Side-chain substitutions in a minibinder against a DUF6998 domain-containing protein

The target was a DUF6998 domain-containing protein from Pseudomonadota.

Target sequence: MTLDQESALAAFFKAVDRLEEVGVIRSSRFLGDIGEFLCADAFGTVLVEELRQPGHDGVHDEKRVQIKFNNSPTGNNINLGNPEKYDEVVVVIGPRSKLRESEHQPGEFRFYRFSSSEVRPWRTGNNNFYCAKERIVNCTNKHVIRSGEGAGVL

Starting binder sequence: SSEAERRLNALMREVRESGSQTPEQFVELIMLARQAARDANAAGASSEEILLIAFRTLILIQEMLEQ

The two are predicted to dock like this:
């Protein structure tokens, strides 16, 4: 991270802390954007779709990958964005997500990969593309990682 | 695991045990997560393993903010 990015994060979390203290905010939806930055930085790519350019969160071996994290206990679906702008979307489901499958155990993180061709038929009347629990259940490309250090995470 | 990942895990335990949630701790968690994810990628970890480093760090920050 650059010194400017570090300084901006420090100022941001100080403001968030104060706003929570005075009861103005209770949401942490901004964490998704931070997560996308960390992942794109680790893969050596630049986030493009939602922050700078349409299309994807970065380029991995000429493949445009969109990443969507979900850990919301109340959300019924995830907006997958425009499938014409990526080749694959990876949905990552955390321990508090309402979209968890019944077999999702504590300490597990579950990854659901959808190609853009799989998402395209899900188009709604407003040209939105949603991932609800049925899509999670029926996903054909699932991965599970168990945290071996779960005590530190859980 | 990398040194950054070991330090990340240690800081996560410290934050959970103390209940502390300072802006400096959140920045340090993010900086360590970034380095741990980069080190994992350089070591040939899967994309899922790299995503997990980022995601579990954000989950901790989310939990501390929602207290």
């Amino acid at each position: 991270m650059t010194l400017d990015q570090e300084s901006a994060l420090a100022a941001f979390f100080k403001a968030v802390d104060r706003l929570e203290e005075v009861g103005v905010i209770r949401s942490s939806r901004f964490l998704g954007d931070i997560g996308e930055f960390l992942c794109a930085d680790a893969f050596g790519t630049v986030l493009v779709e939602e922050l700078r350019q349409p299309g994807h969160d970065g380029v991995h071996d000429e493949k445009r990958v969109q990443i969507k994290f979900n850990n919301s206990p109340t959300g019924n679906n995830i907006n997958l964005g425009n499938p014409e702008k990526y080749d694959e979307v990876v949905v990552v489901i955390g321990p508090r997500s309402k979209l968890r499958e019944s077999e999702h155990q504590p300490g597990e993180f579950r990854f659901y990969r959808f190609s853009s061709s799989e998402v395209r038929p899900w188009r709604t009347g407003n040209n939105n593309f949603y991932c609800a629990k049925e899509r999670i259940v029926n996903c054909t490309n699932k991965h599970v990682i168990r945290s071996g250090e779960g005590a530190g995470v859980l | 695991s990398s040194e950054a990942e070991r330090r990340l895990n240690a800081l996560m335990r410290e934050v959970r045990e103390s209940g502390s949630q300072t802006p400096e701790q959140f920045v340090e968690l993010i900086m360590l997560a970034r380095q741990a994810a980069r080190d994992a990628n350089a070591a040939g970890a899967s994309s899922e393993e790299i995503l997990l480093i980022a995601f579990r760090t954000l989950i901790l920050i989310q939990e501390m903010l929602e207290q």

All structures and binding effects described here were computed, and none was measured.

The first variant carried R38E. In the parent sequence, R38 on binder helix 2 formed a salt bridge with target D41, hydrogen-bonded to its backbone and lay against target A42. The variant was predicted to bind much more weakly and was dropped. It could not be placed reliably on the target, but the charge reversal probably turned attraction to D41 into repulsion.

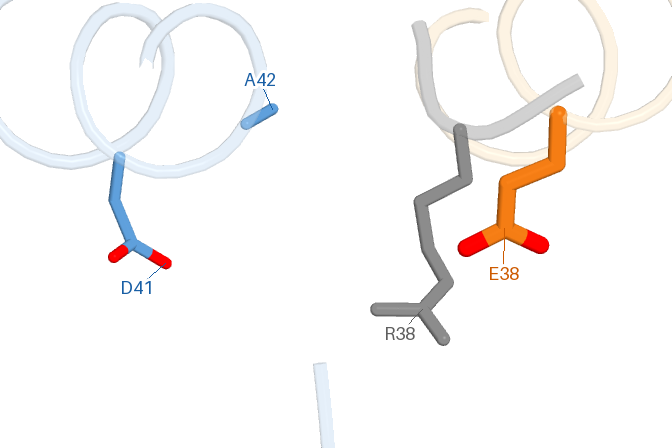
R38E is shown beside target D41 and A42, with the old side chain gray, the new one orange and target residues blue. In every panel, a dashed line is a polar contact in that particular model; some don't hold up in repeat predictions, and the text doesn't count them.

E63S+L65F changed binder helix 3, where E63 grazed target R96 and L65 rested on target E20 and F30. Predicted affinity decreased, and the parent sequence stayed. With no dependable model of the complex, the cause remained open: either the lost negative charge near R96 or a poorly fitting ring could have contributed.

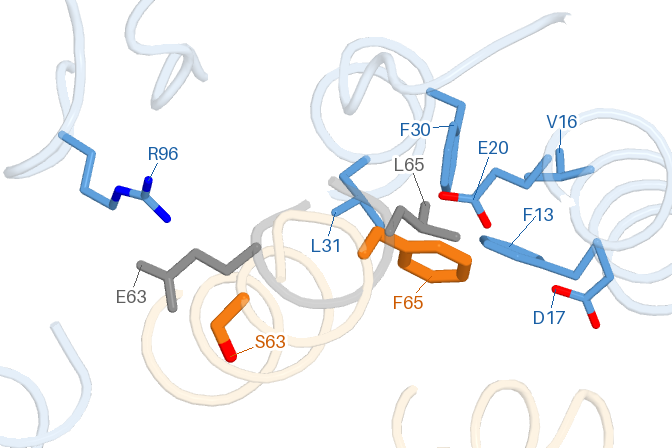
E63S+L65F is shown with target E20, F30, R96 and their neighbours.

Q62F replaced a helix 3 glutamine that touched target L31. Predicted affinity was essentially unchanged, and the substitution was not kept. The ring reached target S28, L31, F69, N71 and F109, but the binder shifted and its R34 lost packing against target M1, L38 and D41. Gains in one place may have been cancelled by losses in another.

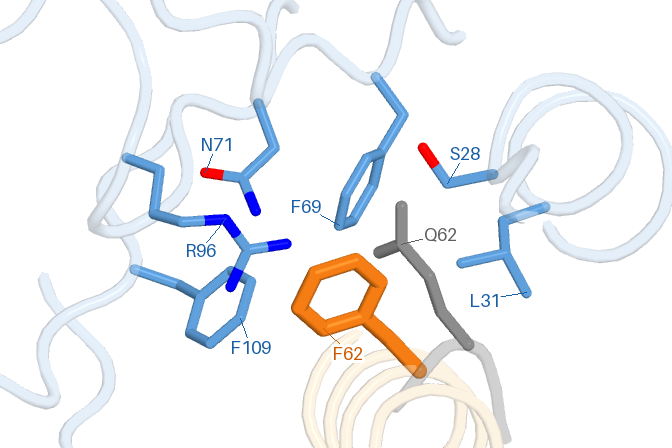
Q62F is shown among target S28, L31, F69, N71 and F109.

M31G+F55V shortened two binder side chains. M31 on helix 2 had contacted target E6, while F55 on helix 3 had nestled among target F69, N71, V92, I93, G94 and F109. This variant was a poorer predicted binder and was set aside. Its position on the target was uncertain. Valine may have underfilled the ring's site, and glycine tends to destabilize helices, so either substitution could have been responsible.

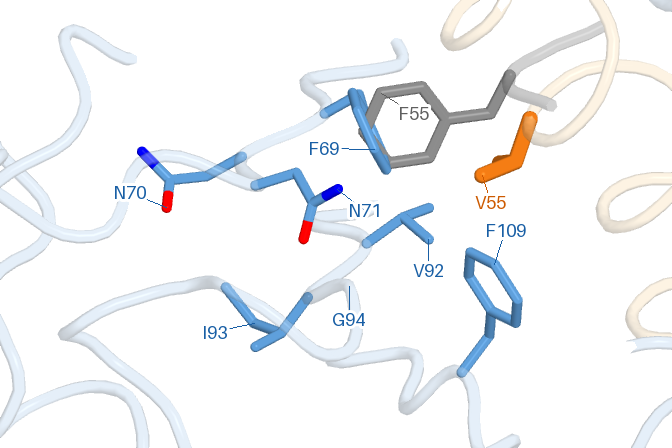
F55V is shown with target F69, N71, V92 and F109.

L51W enlarged a helix 3 residue that sat against target C39, I67 and F111. The variant was predicted to bind about as tightly as the parent sequence, which was retained. Tryptophan kept those neighbours and added target F43, V65 and V90, while binder S47 lost its contact with F43 and its hydrogen bond to target R113. The site apparently had room for more bulk, at some cost next door.

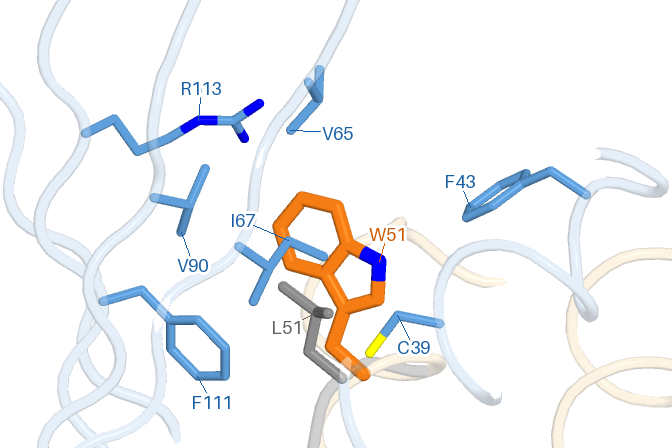
L51W is shown among target C39, F43, V65, I67, V90 and F111.

In L52Y+A54I, both on helix 3, the original leucine touched target F109 and I145, and the alanine touched target L38. Predicted affinity increased greatly, and this became the parent sequence. Y52 kept the leucine's partners, and I54 reached target C39 as well as L38. Nearby, binder F55 exchanged target G94 and F109 for C39 and I67. The larger side chains plausibly filled out the hydrophobic interface, although neither was tested alone.

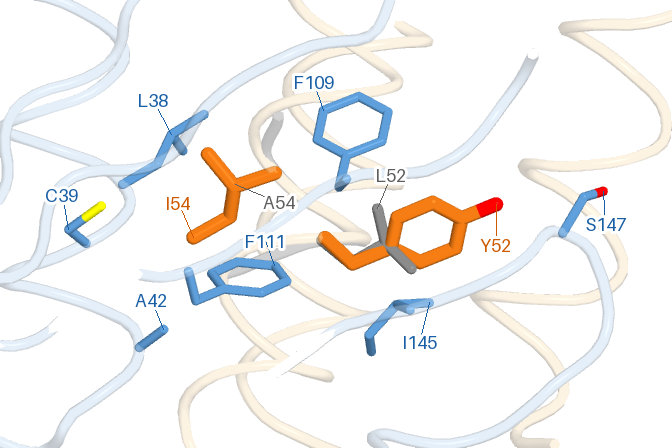
L52Y+A54I is shown with target L38, C39, F109 and I145.

Y52F+F55I altered the tyrosine lying on target F109 and I145 and the phenylalanine now surrounded by target C39, I67, F69 and V92. The pair was predicted to bind more weakly and was not carried forward. F52 held its contacts and added target S147, whereas I55 picked up F109 but no longer reached C39 or I67. That suggested a need for the ring at position 55, without excluding a role for the tyrosine hydroxyl.

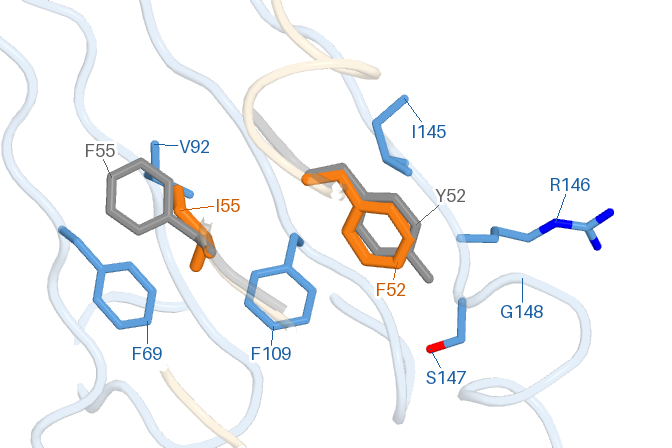
Y52F+F55I is shown with target F69, V92, F109, I145 and S147.

S47M+I50V lay near the start of helix 3. Both original residues touched target F43, and S47 also hydrogen-bonded to target R113. The result was a better predicted binder, which took over as the parent sequence. M47 packed against target F43, V90 and R113, while V50 stayed on F43 and binder N41 joined it there. Methionine's longer nonpolar reach may have outweighed the lost hydrogen bond, though the valine's share could not be separated.

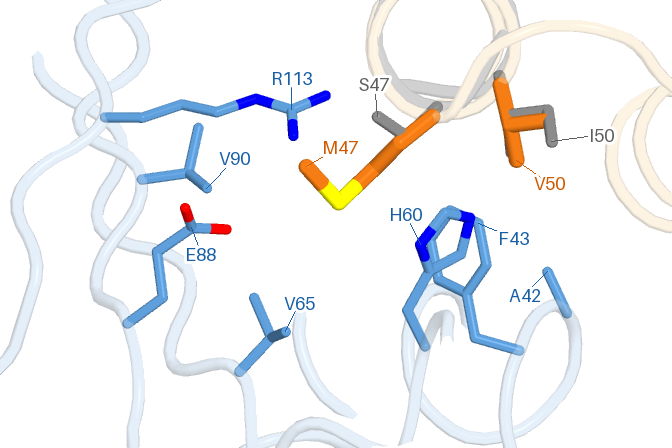
S47M+I50V is shown near target F43, V90 and R113.

R38K+E48L involved two charged binder residues. R38 paired with target D41, and E48 on helix 3 formed a salt bridge with target R113 while lying against target F111, H143 and I145. Predicted affinity fell, so neither substitution was kept. K38 preserved both the salt bridge and the backbone hydrogen bond to D41, but L48 retained only F111 and H143. The missing charge pair with R113 seemed the likelier cause.

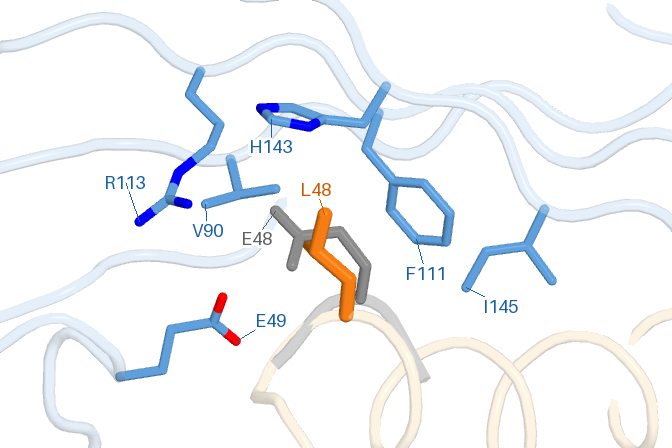
E48L is shown with target F111, R113, H143 and I145.

Before L51A+Y52F, binder L51 contacted target F43, I67 and F111, and binder Y52 contacted target F109, I145 and S147. The substitutions gave a poorer predicted binder and were discarded. A51 reached only F111, and F52 lost S147. Alanine probably left a gap at a site that had accepted both leucine and tryptophan, although Y52F could also have contributed.

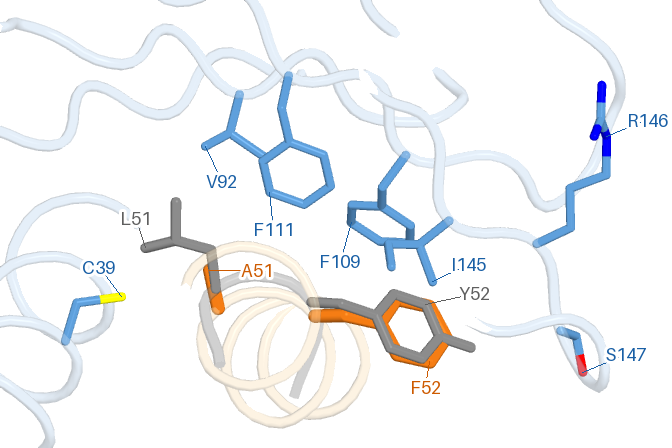
L51A+Y52F is shown with target F109, F111, I145 and S147.

I59A trimmed a helix 3 side chain that met target F69, N71 and F109. The variant was predicted to bind more tightly and became the parent sequence. A59 touched only F109, but binder F55 regained contact with that residue, and binder Q62 and E66 formed hydrogen bonds to target N71 and S28, respectively. Removing a branched side chain may have let its neighbours settle closer, and alanine also suits a helix well.

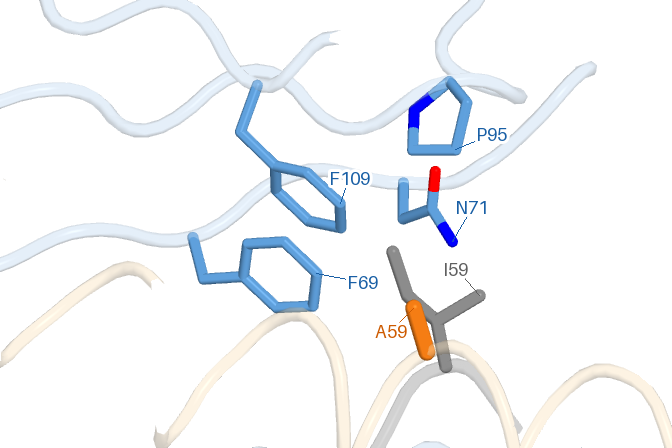
I59A is shown beside target F69, N71, P95 and F109.

A37W put a large ring on helix 2, where alanine had only brushed target A42. Predicted affinity decreased sharply, and the alanine stayed. W37 lay against target D41 and A42, but binder R34 lost packing with target L38 and D41, and binder I30 parted from target I34. The tryptophan likely acted as a wedge that disturbed the fit of its own helix.

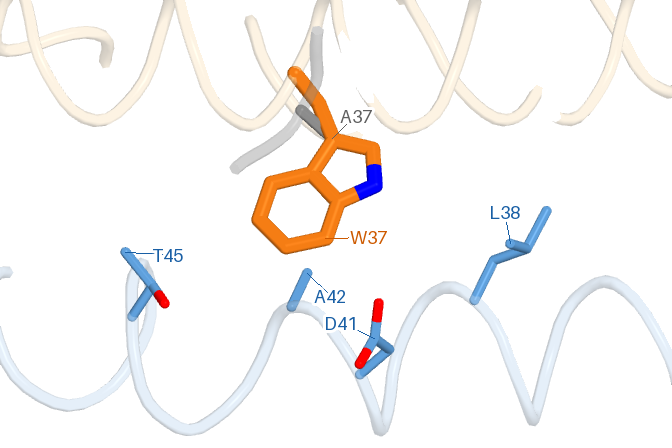
A37W is shown near target L38, D41, A42 and T45.

M47E+R56G replaced the methionine resting on target F43, V90 and R113 and a helix 3 arginine that leaned on target F109. This variant was predicted to bind more weakly and was dropped. E47 made a salt bridge with R113 but lost V90, and G56 scarcely reached F109. The new charge pair apparently did not repay the lost packing or the flexibility that glycine brings to a helix.

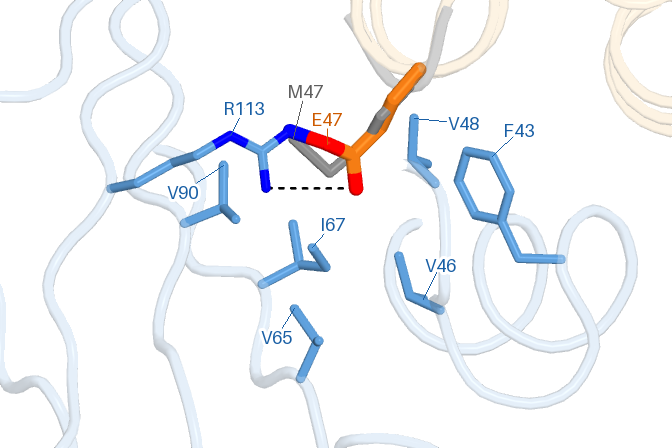
M47E is shown with target F43, V90, R113 and their neighbours.

R34F+Q62S affected both interface helices. Binder R34 had run along target M1, L38 and D41, forming a salt bridge with the aspartate, and binder Q62 had touched target L31 and hydrogen-bonded to target N71. A poorer predicted binder resulted, leaving the parent sequence in place. F34 added target F37 but could not form the salt bridge, and binder R38 lost its hydrogen bond to the D41 backbone. S62 traded the glutamine's contacts for a hydrogen bond to target S28. Disrupted polar pairing at either site could have explained the decline.

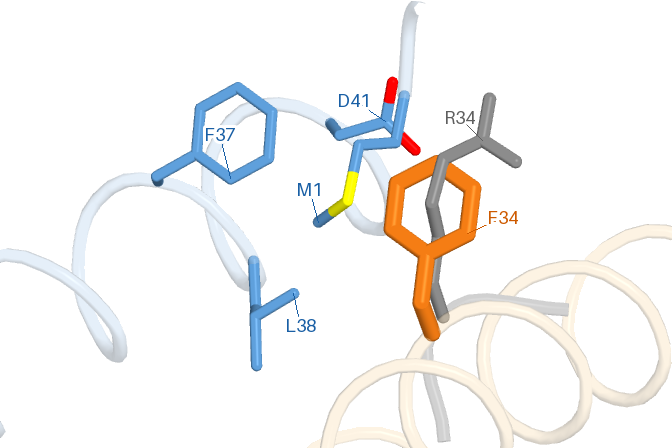
R34F is shown among target M1, F37, L38 and D41.

P23I+E48S changed a helix 2 proline seated on target F13 and K14, along with the glutamate that paired with target R113 and touched target F111 and H143. The variant was a much poorer predicted binder and was rejected. I23 added target A10, but S48 kept only F111, and binder L51 lost target I67. As with E48L, the broken salt bridge was a plausible cause, though replacing the proline may also have mattered.

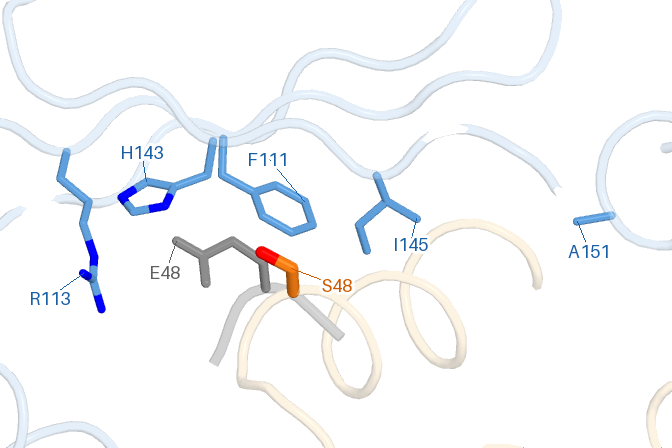
E48S is shown with target F111, R113 and H143.

In E49G+F55I, the helix 3 glutamate had contacted target I145 and G150, and the phenylalanine had contacted target C39, I67, F69, V92 and F109. Predicted affinity decreased steeply, and the parent sequence stood. G49 made no lasting contact, I55 again fell short of C39 and I67, and binder Q62 lost its hydrogen bond to target N71. An underfilled pocket was probably compounded by a glycine within the helix.

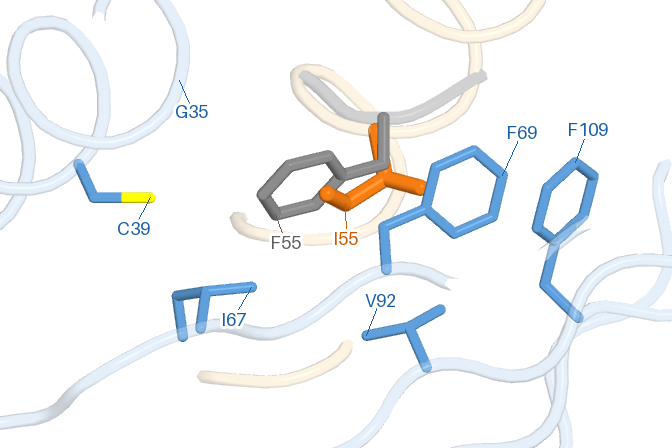
F55I is shown among target C39, I67, F69, V92 and F109.

R56K exchanged the arginine lying against target F109 for another long, positively charged residue. There was no appreciable change in predicted affinity, and arginine was retained. K56 met the same ring, which suggested that either side chain could supply this contact.

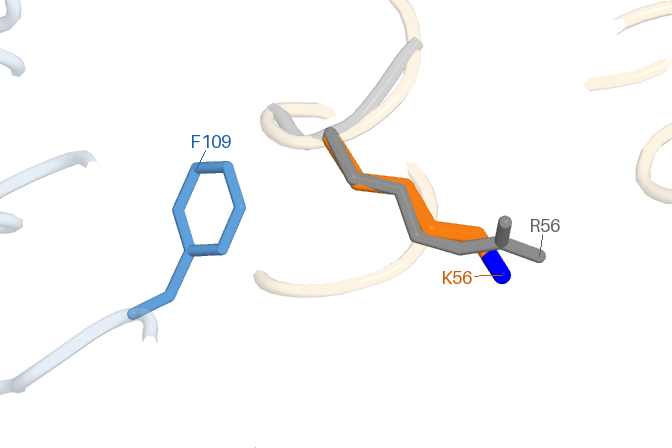
R56K is shown beside target F109.

The best design overall carried S47M+I50V+L52Y+A54I+I59A. It was predicted to bind much more tightly than the starting binder, and its interface was modelled with confidence.

Final binder sequence: SSEAERRLNALMREVRESGSQTPEQFVELIMLARQAARDANAAGASMEEVLYIIFRTLALIQEMLEQ

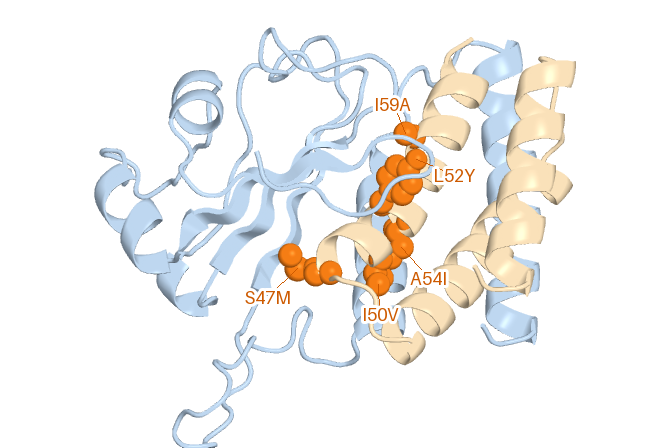
The final complex is shown with the target pale blue, the binder pale orange and the side chains that differ from the start as orange spheres.

Taken together, the predictions favored a well-filled hydrophobic face on binder helix 3. At its centre were an aromatic F55, reaching target C39, I67, F69, V92 and F109, and leucine or the larger tryptophan at position 51, against target F43, I67 and F111. Binder Y52 and I54 were favored as a pair, covering target F109, I145, L38 and C39, as were M47 and V50 around target F43. Position 59 fared better with a small alanine than with isoleucine. On helix 2, binder P23, F26 and I30 covered target F13, although their preferences went largely untested.

Around this core, the predictions favored complementary charges, with binder R34 and R38 facing target D41 and binder E48 facing target R113, while position 56 accepted arginine or lysine. The clearest things to avoid were a negative charge at binder position 38 and a bulky ring at 37. Paired substitutions also argued, less directly, against shrinking binder L51 or F55, removing the charge of R34 or E48, and placing glycine in the interface helices. Extra contacts from a larger side chain brought no predicted gain when they came at the expense of the packing of binder R34.